Nanobody edits against a DUF503 domain-containing protein from Bacillota

A strand valine, contacted through both its backbone and its side chain, was the most distinctive residue of the site on this Bacillota DUF503 domain-containing protein. Beside it ran a helix lined with aspartates. All structures and binding outcomes here were computed, and none was checked by experiment.

Target sequence: MQIGVLEIRLHIPWAHSLKEKRMVVKSLLAKLRHVFNVSVAEVAEQDIHQLAVLGIACVTDSAVQADSILDHVLDFVDQNTEATVVGVQREIR

Starting nanobody: QLQLVESGGGLVQAGGSMRLSCAASRNMNILFMGWHRQAPGKQRELVAKIRAENQGYADSVKGRFTISRDNTKNTVYLQMNSLKVEDTAVYYCAAVEAGYREPYWGQGTQVTVSS

Folding the sequences together gives this model.
Amino acid sequence: MQIGVLEIRLHIPWAHSLKEKRMVVKSLLAKLRHVFNVSVAEVAEQDIHQLAVLGIACVTDSAVQADSILDHVLDFVDQNTEATVVGVQREIR
Amino acid sequence: QLQLVESGGGLVQAGGSMRLSCAASRNMNILFMGWHRQAPGKQRELVAKIRAENQGYADSVKGRFTISRDNTKNTVYLQMNSLKVEDTAVYYCAAVEAGYREPYWGQGTQVTVSS
């Protein structure tokens, strides 16, 4: 059993309140859940309106497949928000 | 430790062109590369980014600037055309590397557009 883990840090310079940030995050999480068979949530920095930290996990039977899923998720996030990716941590367990 | 070295900045007339280069000391685990700029008294802003075959641009530079990458040289380029005085800034190369929570930054290169 292989577990792909991805943490994506996003900068949202136009978010002027936690409410505006949560709208951006909620929309992106919904898109991710629709497209991918992964677990996703905001996992840190919930109280900072210009920063969002997303956590993603997938379960596979191969490290290659896990790595491929994480790459596609990262590409999707980059292409489906105007927020800027500023940090990425990833691991296959 | 990852090092980013910018080159190609300088003085150029409005309407002119300039090409910036950013060489990375290694390419392993670099997920994104891009360019940001900071004009005097302004916040640093994203100009362009590249990952694999995908590029992104700030609205203010779309159609005028082109980002590209040479994977054999670990180098990212910013071709700047139709330059305006408003493009005057220090341009910083940035890289997002897997396993880090903040981008790596170059030291910056000055671009000055004179009218």

Numbering is sequential along each chain, with no antibody scheme. In the starting model, the valine, target V88, touched binder L31 and formed backbone hydrogen bonds with binder G99 and Y100. Binder V96 lay along the same strand, while K49 and R51 in CDR2 made salt bridges to the helix. Each trial was built on the running best and compared with it.

1. P103→T was predicted to bind much more weakly. This CDR3 proline had rested against target V86, and the threonine variant could not be placed reliably. Proline offers a nonpolar ring and a constrained backbone, and losing either could have mattered.

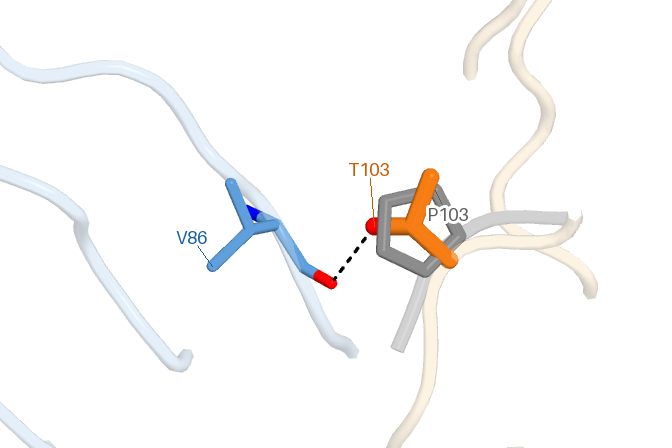
P103→T beside target V86, with the old side chain gray, the new one orange and target residues blue. Here and below, any dashes link polar atoms that lie close in one sampled model; the text counts only contacts that most of the models share.

2. E102→F had a negative predicted effect. The CDR3 glutamate had only grazed target V86, and phenylalanine left the binding geometry uncertain. So marginal a contact did not explain the loss.

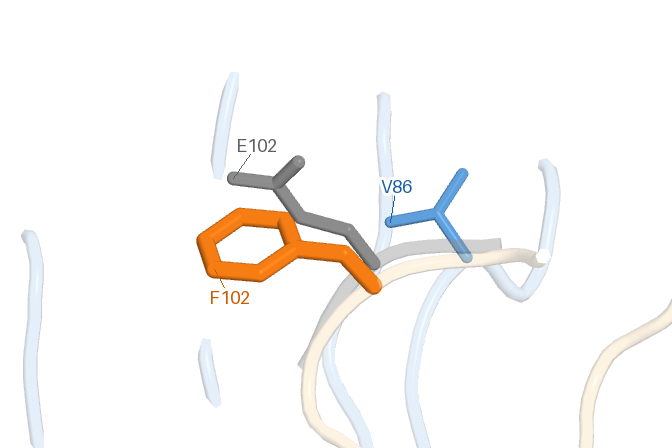
E102→F beside target V86.

3. F32→H with A98→W sharply decreased predicted affinity. F32 in CDR1 had nestled against target L74, D78 and V85, while A98 in CDR3 had scarcely reached V88. No dependable complex emerged. A more polar ring at 32 or excess bulk at 98 could have been responsible.

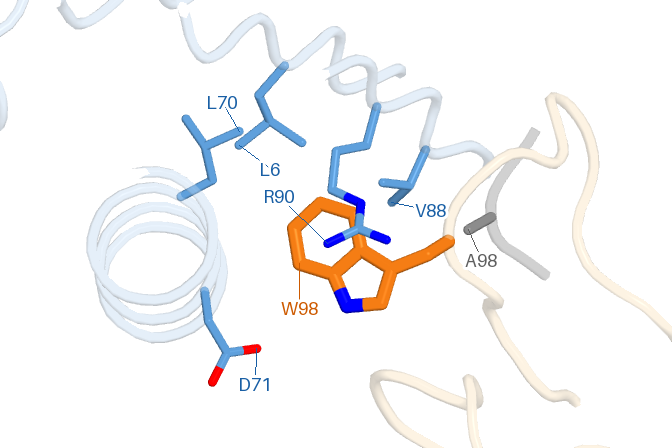
A98→W among target L6, L70, D71, V88 and R90.

4. R101→L with E102→D was predicted to diminish binding. Binder R101 had formed a salt bridge with target E7 and had hydrogen-bonded to and lain against both Q89 and R9, despite the latter's like charge. Leucine cannot supply those polar side-chain interactions, but the variant's placement was uncertain and the aspartate could also have contributed.

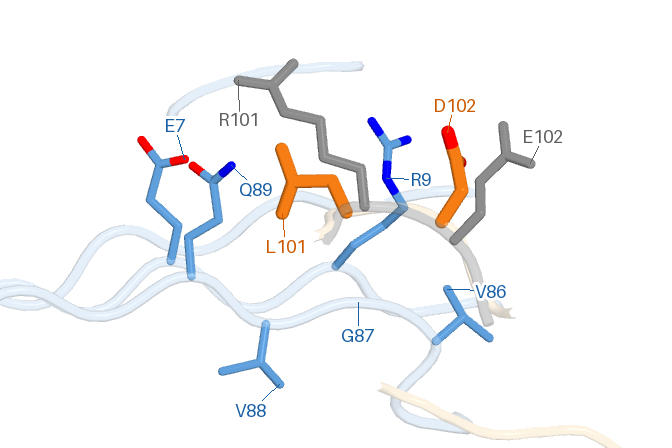
R101→L and E102→D with target E7, R9 and V86 through Q89.

5. F32→R with R51→T was predicted to be very harmful. Binder R51 had paired with target D71 and D75 and leaned on L74. Threonine lacks its reach and charge, while arginine at 32 brought charge to a partly hydrophobic patch. With no reliable structure, neither edit could be singled out.

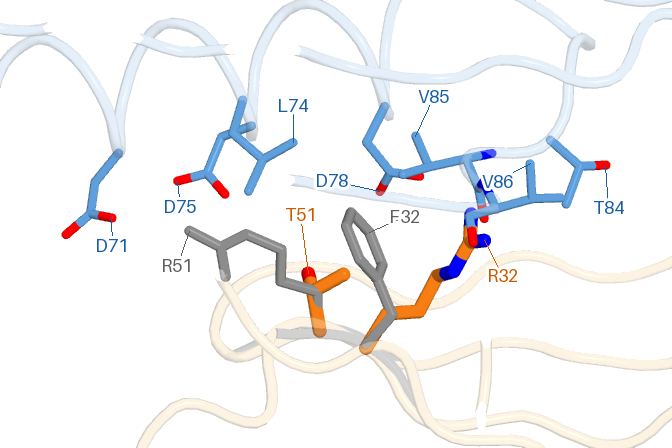
F32→R and R51→T laid onto the earlier design's pose, near target D71, L74, D75, D78 and V85.

6. E102→I greatly decreased predicted affinity. The glancing contact with target V86 gave way to an unresolved binding mode. As with phenylalanine, offering that valine a hydrophobic neighbour brought no predicted benefit.

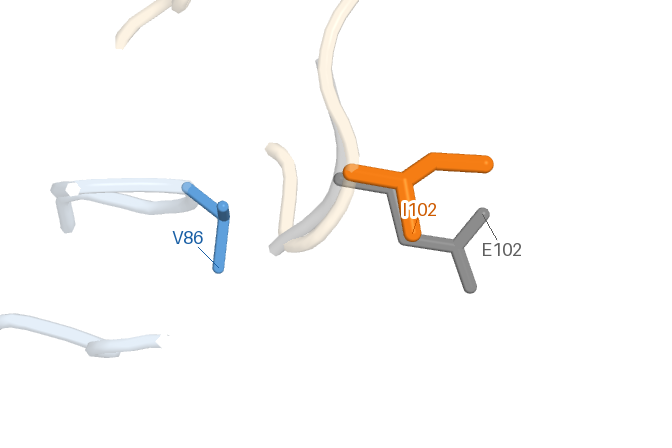
E102→I next to target V86.

7. N54→S was predicted to be harmless, with no clear gain, and was not kept. The CDR2 asparagine had hydrogen-bonded to target Q79, which the shorter serine only brushed. That bond therefore seemed to contribute little.

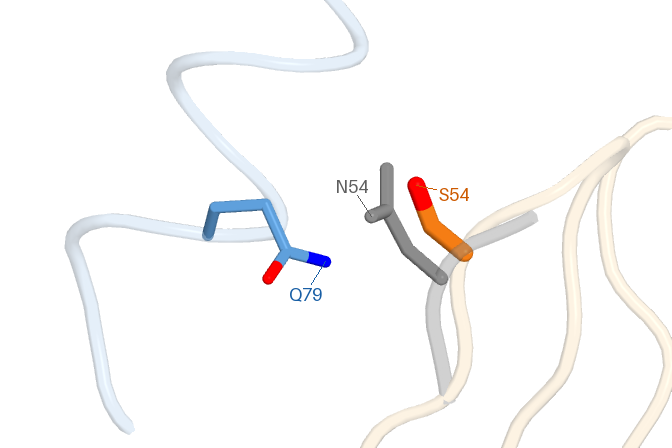
N54→S beside target Q79.

8. G99→R had a strongly negative predicted effect. The glycine had bonded backbone to backbone with target V88, and no convincing arrangement was found with arginine. Such a close approach may have required glycine's small size or its unusual backbone freedom.

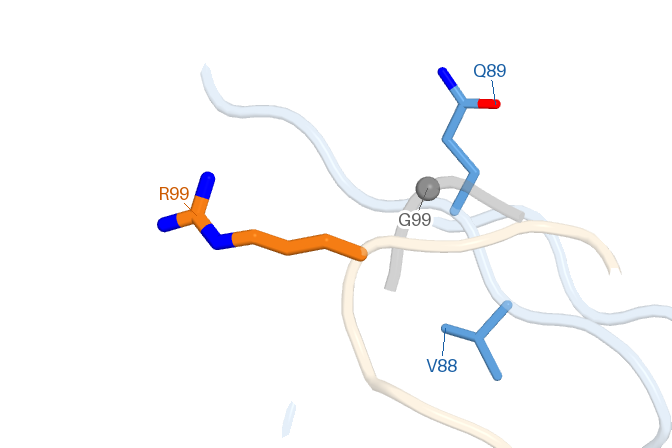
G99→R with target V88 and Q89.

9. E102→D alone was predicted to bind more weakly. Aspartate preserved the charge, yet the complex became uncertain, so this edit could have accounted for the loss in trial 4. Glutamate hardly touched target V86, and its advantage over these replacements may have lain in supporting the shape of CDR3.

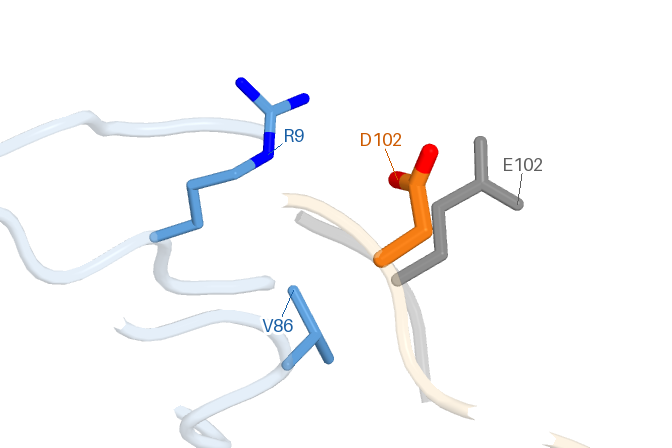
E102→D with target R9 and V86.

10. F32→R with R51→F was predicted to diminish binding severely. Phenylalanine at 51 could not replace the salt bridges to target D71 and D75, and the variant had no trustworthy placement. Because trial 5 also included F32→R, neither result isolated the value of R51.

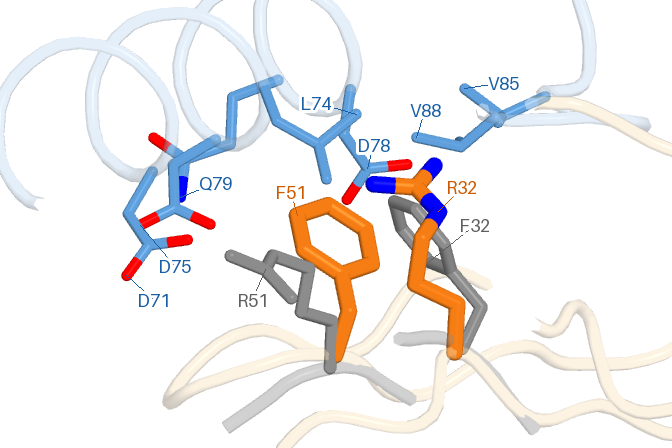
R51→F and F32→R laid onto the earlier design's pose, near target D71, L74, D75, D78 and V85.

11. A98→L with Y100→R was predicted to bind much more tightly, and both edits entered the running best. Where alanine had skimmed target V88, leucine lay against V88, Q89 and R90. Position 100 kept its backbone bond to V88. Elsewhere, binder K49 gained packing against target D78, while binder R51 and V96 lost theirs against L74 and V85, respectively. Leucine's wider coverage of the strand was a plausible cause, though it was not tested alone.

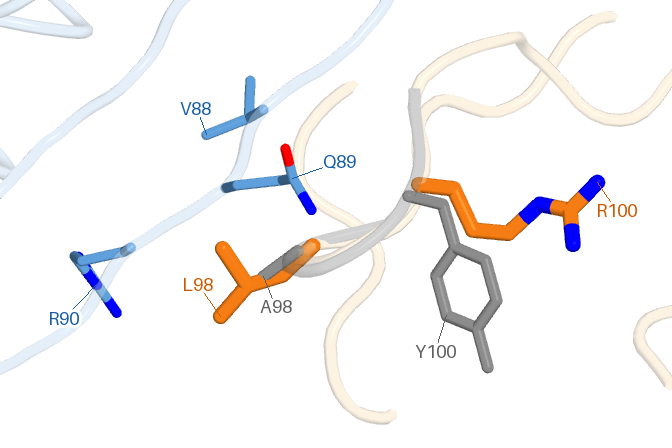
Y100→R and A98→L with target V88, Q89 and R90.

12. R51→N with E102→Y had a large negative predicted effect. The short, neutral asparagine lost the salt bridges to target D71 and D75, only brushing D75 and D78. Tyrosine settled against target R9, while binder R101 lost its packing there and L98 lost its packing against Q89. Poorer charge pairing and a disturbed CDR3 were both credible explanations.

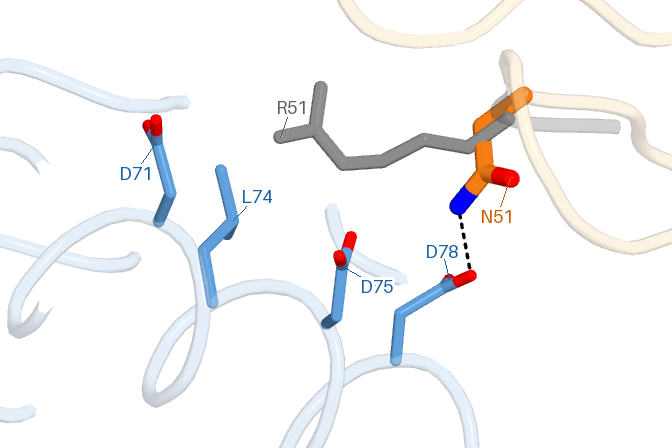
R51→N with target D71, L74, D75 and D78.

13. L98→V with R101→V decreased predicted affinity substantially. Valine at 98 retained packing only against target R90. Valine at 101 touched Q89 and made a backbone hydrogen bond to R9, but the E7 salt bridge and Q89 hydrogen bond disappeared. Binder L31 and V96 gained contact with target L74 and V85, respectively, apparently too little to offset the shorter side chains.

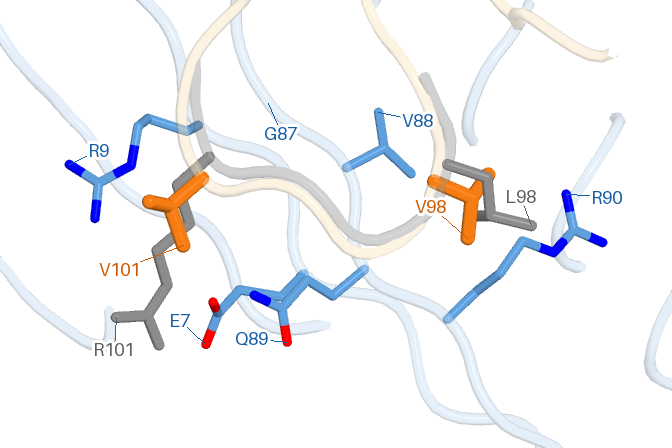
R101→V and L98→V with target E7, R9 and G87 through R90.

14. R100→S left predicted affinity essentially unchanged, so arginine stayed. The backbone bond to target V88 survived, although binder K49 lost its packing against D78. Position 100 thus appeared to work through its main chain, which pointed toward leucine as the likelier contributor in trial 11.

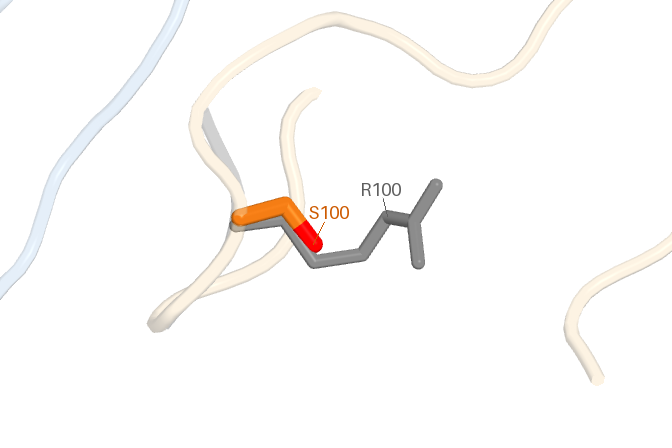
R100→S, with no target residue near enough to be drawn.

15. R100→W with P103→W was predicted to be highly harmful. The old residues had supplied a backbone bond to target V88 and packing against V86, and the variant could not be positioned with confidence. Since position 100 had accommodated tyrosine, arginine and serine, the proline replacement was the stronger suspect.

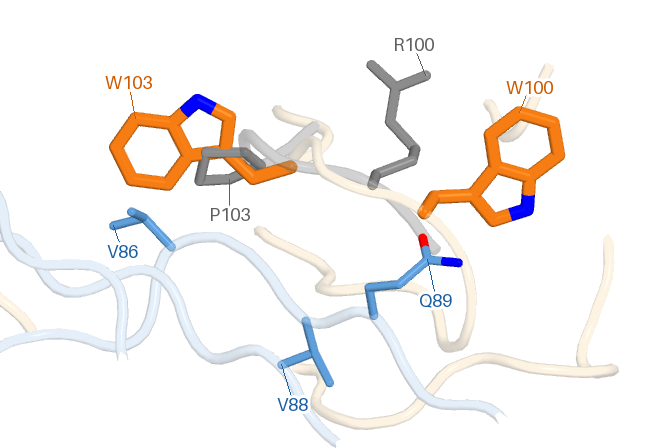
R100→W and P103→W with target V86, V88 and Q89.

16. A52→K was predicted to boost binding and was carried forward. This CDR2 alanine had made no lasting target contact, whereas lysine formed salt bridges with D71 and D75. Binder K49 lost its packing against D78, but another long, positive side chain facing the acidic helix apparently outweighed that.

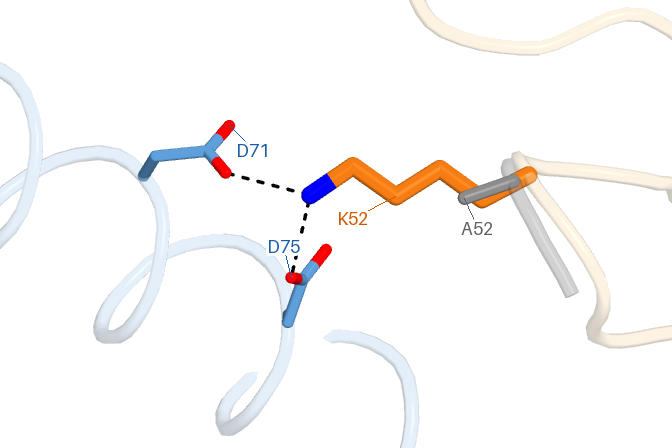
A52→K with target D71 and D75.

17. P103→L decreased predicted affinity. Leucine maintained the packing against target V86 and added a backbone hydrogen bond to it, while binder V96 gained contact with V88. However, binder K49 lost its hydrogen bond to the D78 backbone. These mixed changes gave no clear explanation, though a need for proline's rigidity would fit the threonine and tryptophan results too.

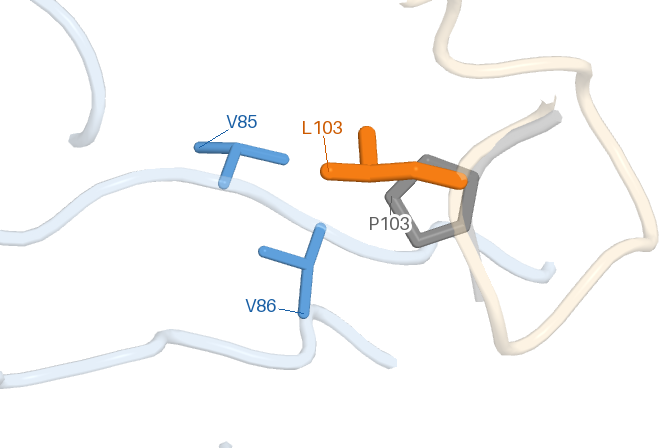
P103→L with target V85 and V86.

18. M28→D with F32→I had a positive predicted effect, and both CDR1 edits were kept. Neither residue at 28 engaged the target consistently. Isoleucine at 32 held on to target V85 but gave up L74 and D78, which gained packing from binder L31 and R51, respectively. Binder K52 also settled against D75. The smaller side chain may have let its neighbours approach the helix, but an indirect effect of D28 could not be excluded.

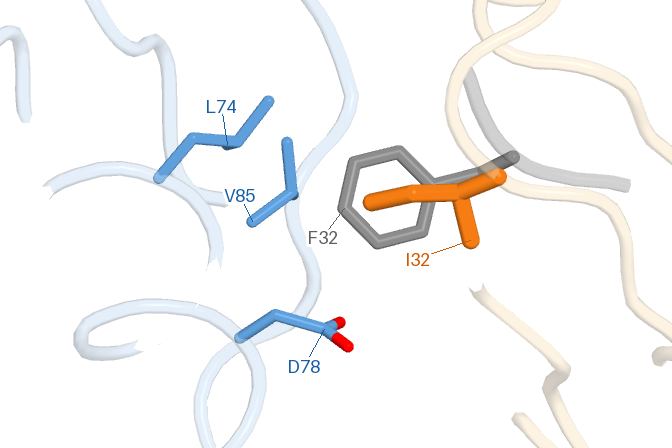
F32→I with target L74, D78 and V85.

The best design overall came from trial 18 and carried M28→D, F32→I, A52→K, A98→L and Y100→R. Its interface was modelled confidently, and it was predicted to bind far more tightly than the start.

Final nanobody: QLQLVESGGGLVQAGGSMRLSCAASRNDNILIMGWHRQAPGKQRELVAKIRKENQGYADSVKGRFTISRDNTKNTVYLQMNSLKVEDTAVYYCAAVELGRREPYWGQGTQVTVSS

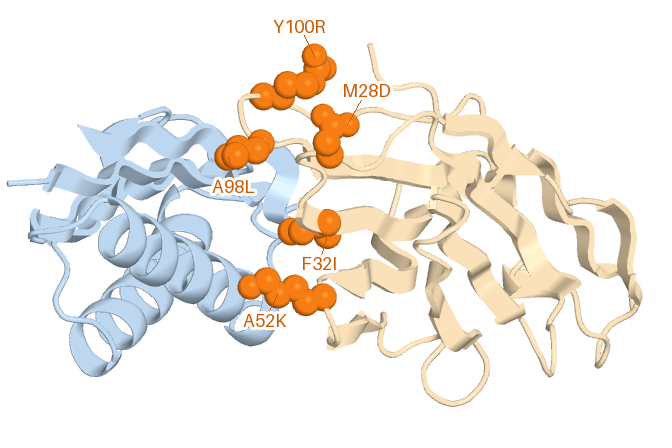
The whole final complex, with the target pale blue, the binder pale orange and side chains that differ from the start as orange spheres.

The predictions favored a binder that followed the target's strand closely and met its acidic helix with positive charge. Along the strand, that meant glycine at binder position 99, backbone bonds from 99 and 100 to target V88, and nonpolar packing from binder V96, L98 and P103. Binder R101 supplied the length and polarity to reach target E7 and Q89. At the helix, the models favored long basic residues at binder positions 49, 51 and 52 opposite target D71, D75 and D78, with hydrophobic residues at 31 and 32 covering target L74 and V85.

Binder positions 54 and 100 both tolerated serine. The predictions argued against putting arginine at 99, replacing P103, or changing E102, even though that glutamate made almost no target contact. They also disfavored polar or charged residues at 32, tryptophan or valine at 98, and removing the arginine at 51 or 101, although those warnings rested only on paired edits.